Mutations in a nanobody designed against a Ceratobasidium nucleic acid-binding protein

The target was a nucleic acid-binding protein from Ceratobasidium sp. AG-Ba, and the sequence used may represent one domain of it.

Target sequence: MLAAALRTARLNARPHTPAARGFARLTIVGHLGADPEIRTTKTDRQYMSYIVATKGRLPPPAPDGTRQEPTTTWHRVYAFNESQAEYLQKLTKGSLVYVEAEYELREPVSGASPDSPEAQRQVFLRQEKIMLLKRSERSGERE

The binder was a nanobody (VHH) of 113 residues, numbered sequentially rather than by an antibody scheme.

Starting sequence: QVQLQESGGGLVQAGGSLRLSCAASGNISSDTPVGWYRQAPGKEREFVAAILRGDFTLYADSVKGRFTISRDNAKNTVYLQMNSLKPEDTAVYYCASDGLDYWGQGTQVTVSS

This is the structural model for those sequences.
């Protein structure tokens, strides 16, 4: 009964207009840059924050043939689902994870100091899914 | 919340095949990532394979070309087809979904030489 109602609601909620509803999602496979951390909002609500490191594509050699290294991108992800807090707290720096996150680009804060982070457009990633792929080892961890 | 149950393990000779099943108690969709993991005696649990959003698959290097993960949404089941089994594949196999912090009893796979 409940499953049938949910399926019916999804079918009825699908857009039938020419334009599909937009969304932005990132899929990230990478290594944790540090242990996930507990954070608190101004209203005393808890959430988790963690960083996932990914390496970019290998750049072409320099004109003199010198090999260049790919850059590392550090993706900060915020997780607000309290049911997953214990799972996240057990993850450690260097663990390989699969993350799906909702992507939002937030506008600069009006009046912020020009050299502050708030003066820049900021990417905000809200975790939708996470799966541990490989636990880190205590020695020989990679970033 | 989805609960997962492993089955299909057993004793098999090297070179043989087994198919493991990961049955879900509720509906899972092609958007639900599911992974297989294994733990041999005295070793840490290690990743084996995952089926991700859009049925994209990932495999550990040790099983690439021998194992195939697949999903049957009508049966709420994810399968791990294991071919060309080796004694090194002997372990308890577990399945898990995103964000789950529990492990069931698993299903024992024993590959004799």

The site on the target comprised strand residues R25, Y98, E100 and E128 to K134, helical residues Q84, Y87 and K90, and loop residues R135 and R142. All structures and changes in binding described here were computed, and none was checked by experiment. Each round mutated the best design so far, the incumbent, and was compared with it.

Round 1 combined D31N in CDR1 with L52V in CDR2, and predicted affinity increased. Binder residue 31 grazed target K129 before the change, and both K129 and E100 afterwards. Valine kept the contact that leucine had made with target Y98, while binder P33 lost its own contact with that ring. Removing a negative charge near target E100 may have helped, as may the more compact valine, but the effects could not be separated. Both mutations were kept.

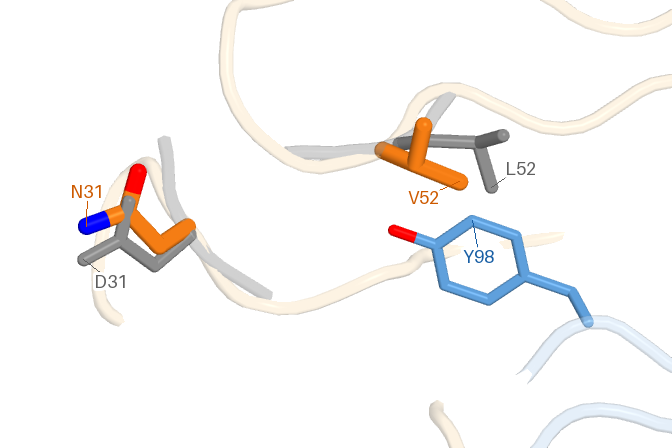
L52V and D31N with target Y98, showing old side chains in gray, new ones in orange and target residues in blue. These views use one predicted model apiece and draw its polar contacts as dashes; the description keeps to bonds found in a majority of the models.

In round 2, L100T in CDR3 ranked higher and joined the incumbent. Leucine and threonine each made only marginal contact with target Y87, so the contacts did not explain the gain.

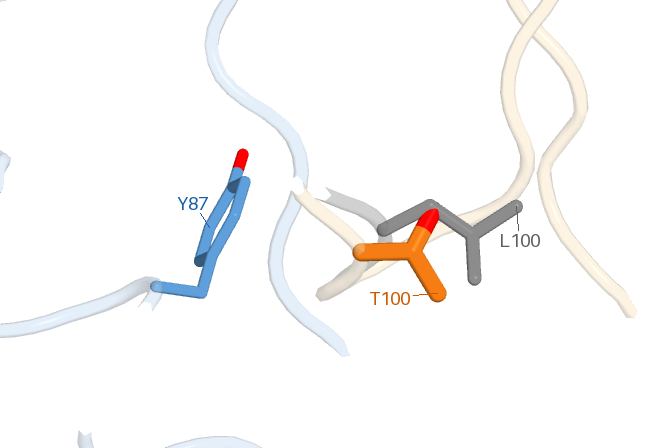
L100T beside target Y87.

Round 3 tested T100G, which was predicted to be tolerated, with no clear change in rank. Glycine still lay at the edge of target Y87. Binder R45 gained a hydrogen bond from its backbone to target R135, and binder D101 lost its packing and salt bridge with target K90, changes that may have offset each other. The incumbent retained threonine.

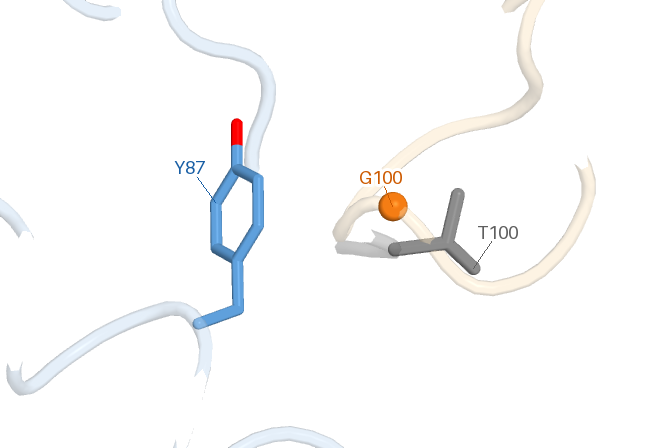
T100G beside target Y87.

V52Y, in round 4, was predicted to be severely damaging and was discarded. Valine had rested against target Y98, whereas the tyrosine variant could not be placed reliably on the target. A large aromatic ring probably did not fit the space available.

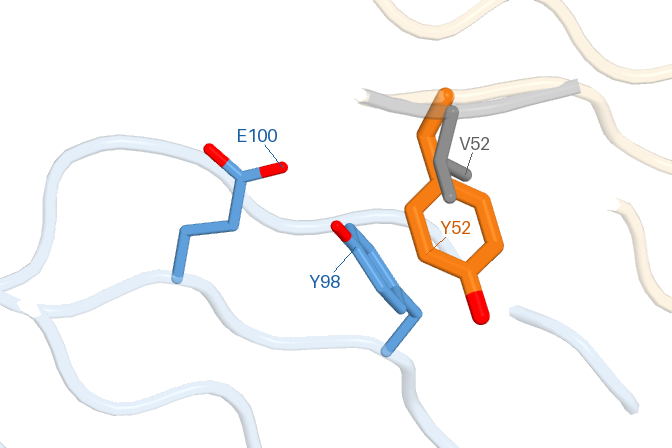
V52Y laid onto the incumbent's pose, with target Y98 and E100.

With R53N and G99F in round 5, predicted affinity decreased sharply, and neither was kept. Binder R53 had formed a salt bridge with target E100 and lain against R25 despite their like charges. Binder G99 had made a backbone-to-backbone hydrogen bond with target I130. No dependable binding geometry emerged for the variant. Losing the charge pair or crowding the backbone contact could each have been responsible.

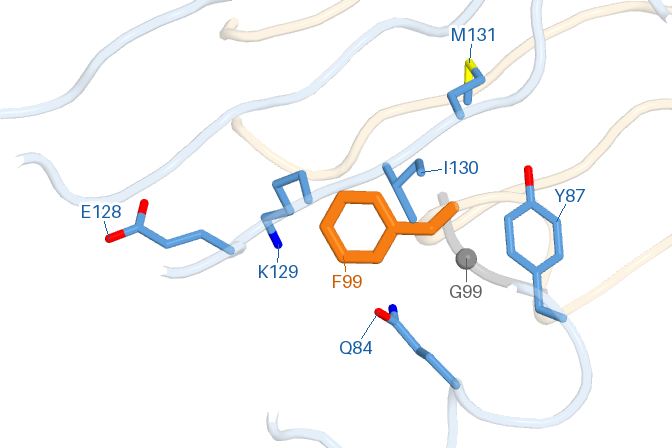
G99F laid onto the incumbent's pose, with target Q84, Y87, E128, K129, I130 and M131.

Round 6 introduced S97W in CDR3, which ranked lower. Serine had brushed target M131, but tryptophan found no consistent partner and the nanobody shifted. Binder P33 traded target M131 for Y98 and E100, and binder Y37 moved against M131. The hydrogen bond from binder G99 to target I130 disappeared, as did the packing of binder D101 against target K90. The bulky ring apparently displaced the loop, and serine was retained.

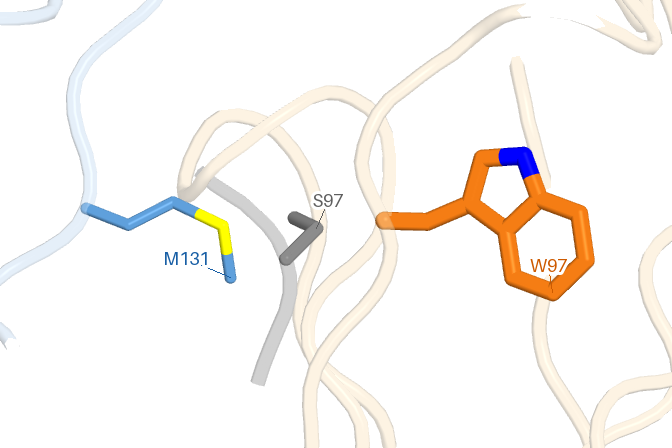
S97W with target M131.

The CDR2 pair A50G and F56S, in round 7, was predicted to be advantageous. Position 50 only skimmed target M131 with either residue, and position 56 had no persistent contact before or after. The gains appeared in CDR3, where binder D98 formed backbone and side-chain hydrogen bonds to target Q84 and another to the backbone of I130. Smaller side chains may have let the nanobody settle differently, although neither mutation was tested alone. Both were carried forward.

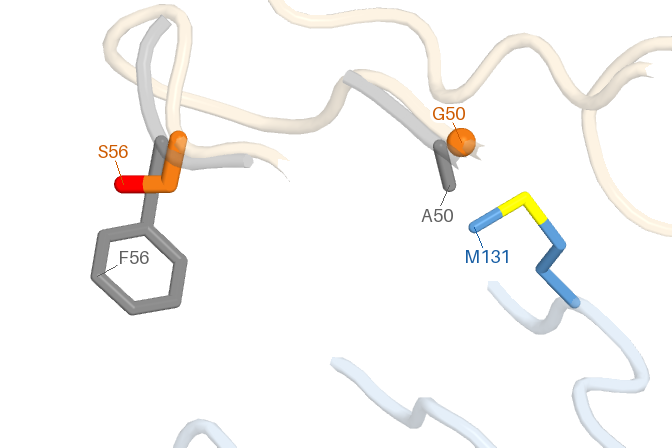
A50G and F56S with target M131.

Round 8 paired T100M with Y102H and left predicted affinity essentially unchanged. Methionine, like threonine, scarcely reached target Y87, and neither residue at binder position 102 engaged the target consistently. Binder D101 came close to the like-charged target E86. Both mutated positions seemed peripheral, and the incumbent stood.

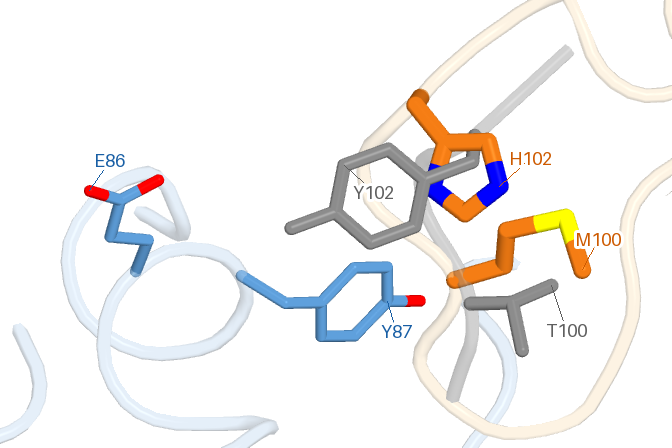
T100M and Y102H with target E86 and Y87.

In round 9, V34P with R53Q ranked far lower and was rejected. Binder V34 had only lightly touched target M131, while R53 had supplied the salt bridge to target E100. The variant's placement was too uncertain for its contacts to be read. Neutral glutamine could not replace the charge pair, but proline might also have distorted the nanobody's backbone.

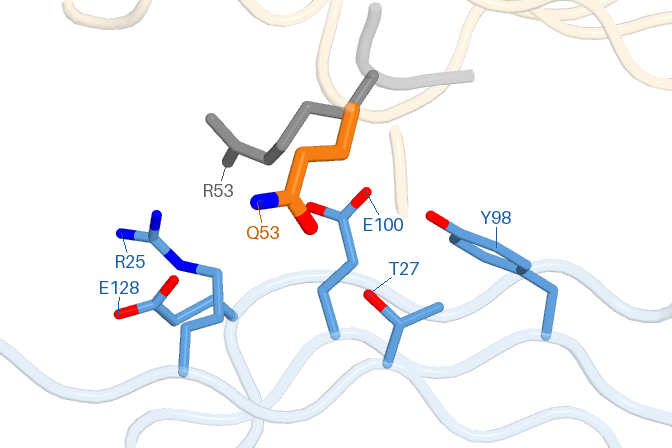
R53Q with target R25, T27, Y98, E100 and E128.

L58H and G99L, in round 10, were together predicted to be strongly damaging and were dropped. Binder L58 had spanned target Y98 and L133, and G99 had bonded to the I130 backbone. Again no trustworthy complex was obtained. Polar histidine may have suited that hydrophobic patch poorly, and leucine may have crowded the target strand.

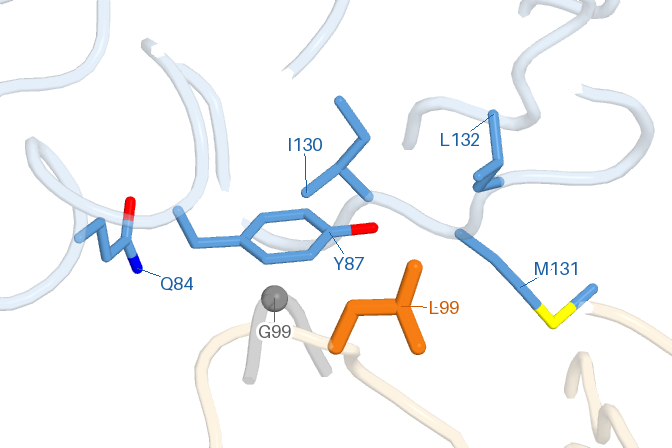
G99L with target Q84, Y87, I130, M131 and L132.

Round 11 combined V52L with G99L, and predicted affinity decreased steeply. Leucine at 52 still contacted target Y98. Leucine at 99 kept the I130 backbone bond, added one to target Q84, and nestled against Y87, L88 and I130. However, the nanobody shifted: binder D98 lost its backbone bond to Q84 and its salt bridge with target K129, and binder R53 left target R25. Binder R45 gained a bond to target R135, while D101 approached target E86. The added packing seemed to come at the expense of the surrounding polar contacts, and the pair was not kept.

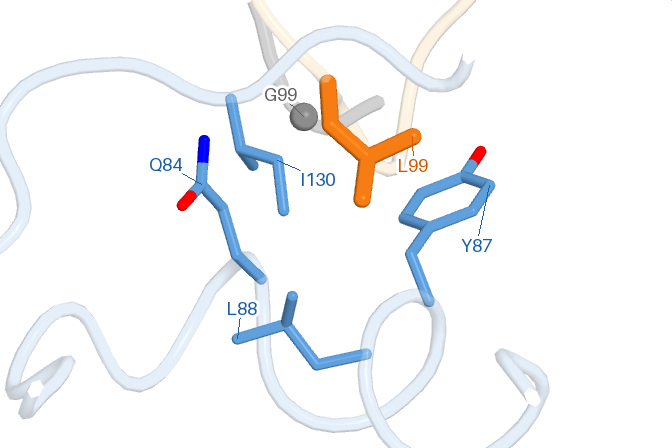
G99L with target Q84, Y87, L88 and I130.

In round 12, G35I with V52P ranked much lower, leaving the incumbent in place. Isoleucine pressed against target M131, which glycine had only grazed. Proline kept the Y98 contact and also reached M131, and the backbones of binder P52 and N31 bonded to target K129. Meanwhile binder P33 lost M131, L58 lost target L133, D98 lost its K129 salt bridge, and R53 neared the like-charged K129. Extra bulk around M131 plausibly disturbed the existing fit.

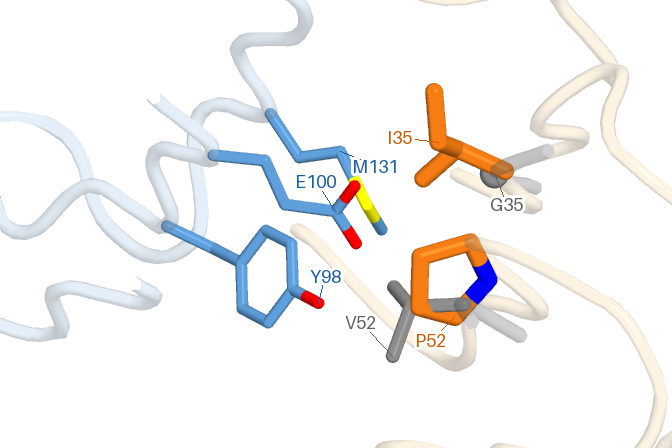
V52P and G35I with target Y98, E100 and M131.

Round 13 tested G99K alone, and it was predicted to be highly damaging. Lysine lay against target Q84 but lacked glycine's backbone bond to I130, and binder D98 lost its hydrogen bonds to both residues. Together with the phenylalanine and leucine variants, this suggested that a sizeable side chain here disrupted the seating of CDR3. Glycine was retained.

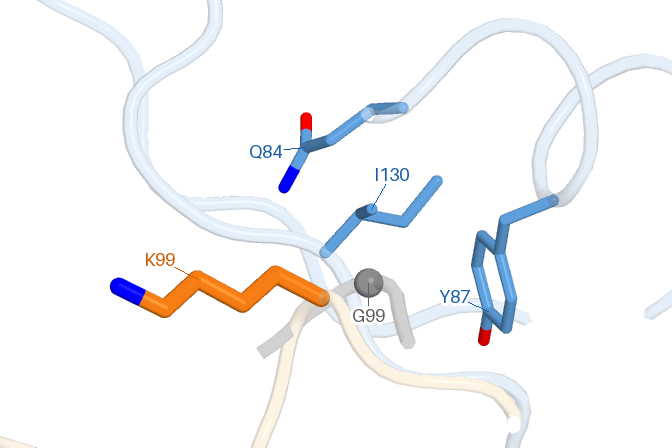
G99K with target Q84, Y87 and I130.

For P33S with V52L in round 14, predicted affinity decreased greatly, and both were set aside. Binder P33 had packed against target K129 and M131, and V52 against Y98, but the variant had no well-defined position on the target. Since the starting design had accommodated L52, losing proline's rigid, nonpolar ring was the likelier cause, though it was not isolated.

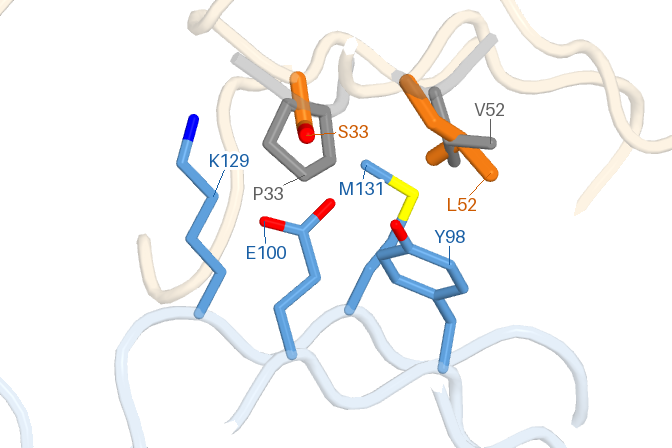
P33S and V52L with target Y98, E100, K129 and M131.

Round 15 joined G35V to Y102H, and the variant ranked far lower and was not adopted. Valine made fuller contact with target M131 than glycine had, binder position 102 remained unengaged, and binder D98 lost its backbone bond to target Q84. Y102H had been part of a tolerated pair in round 8, so added bulk at position 35 was the more probable cause.

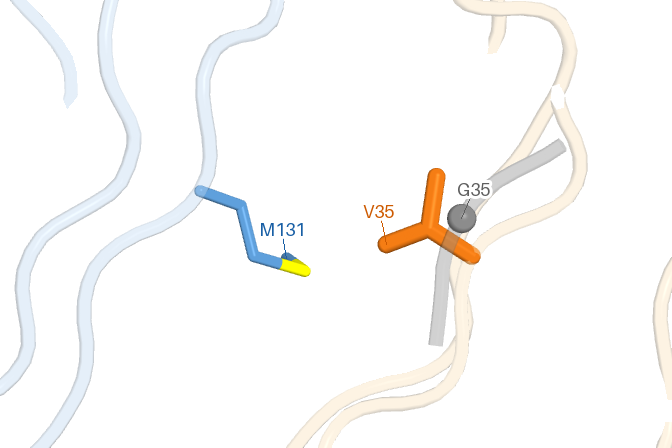
G35V with target M131.

The best design overall was the incumbent from round 7, carrying D31N, A50G, L52V, F56S and L100T. It ranked far higher than the starting design, and its interface was predicted with moderate confidence.

Final sequence: QVQLQESGGGLVQAGGSLRLSCAASGNISSNTPVGWYRQAPGKEREFVAGIVRGDSTLYADSVKGRFTISRDNAKNTVYLQMNSLKPEDTAVYYCASDGTDYWGQGTQVTVSS

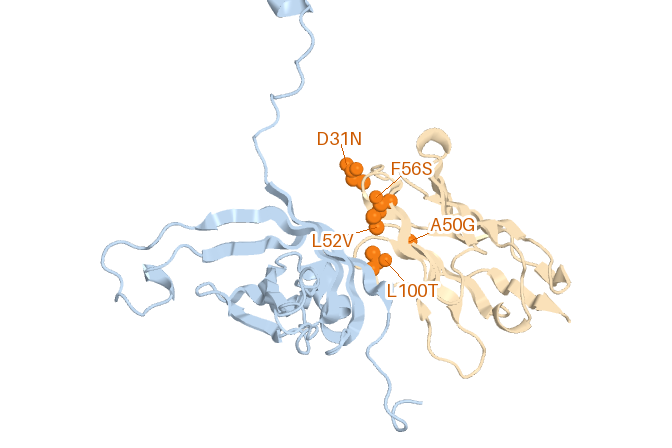
The final complex, with the target in pale blue, the binder in pale orange and side chains that differ from the start as orange spheres.

The predictions favored a binder that met the target strand through hydrogen bonds to its backbone, from G99 and D98 to I130 and from framework Y37 to L132. The target surface formed by Y98, M131 and L133 was covered by nonpolar binder residues P33, F47, V52 and L58, with a compact side chain preferred at 52. Around it, binder R53 paired with target E100, D98 with K129 and Q84, and D101 with K90, favoring a positive charge at 53 and acids at 98 and 101. Position 100 accepted threonine, glycine or methionine, and the small residues at 50 and 56 were favored as a pair. The predictions argued against enlarging G35, S97 or G99, placing tyrosine at 52, or, less certainly, replacing P33, R53 or L58. Added packing was not favored where it cost the hydrogen bonds and salt bridges of CDR3.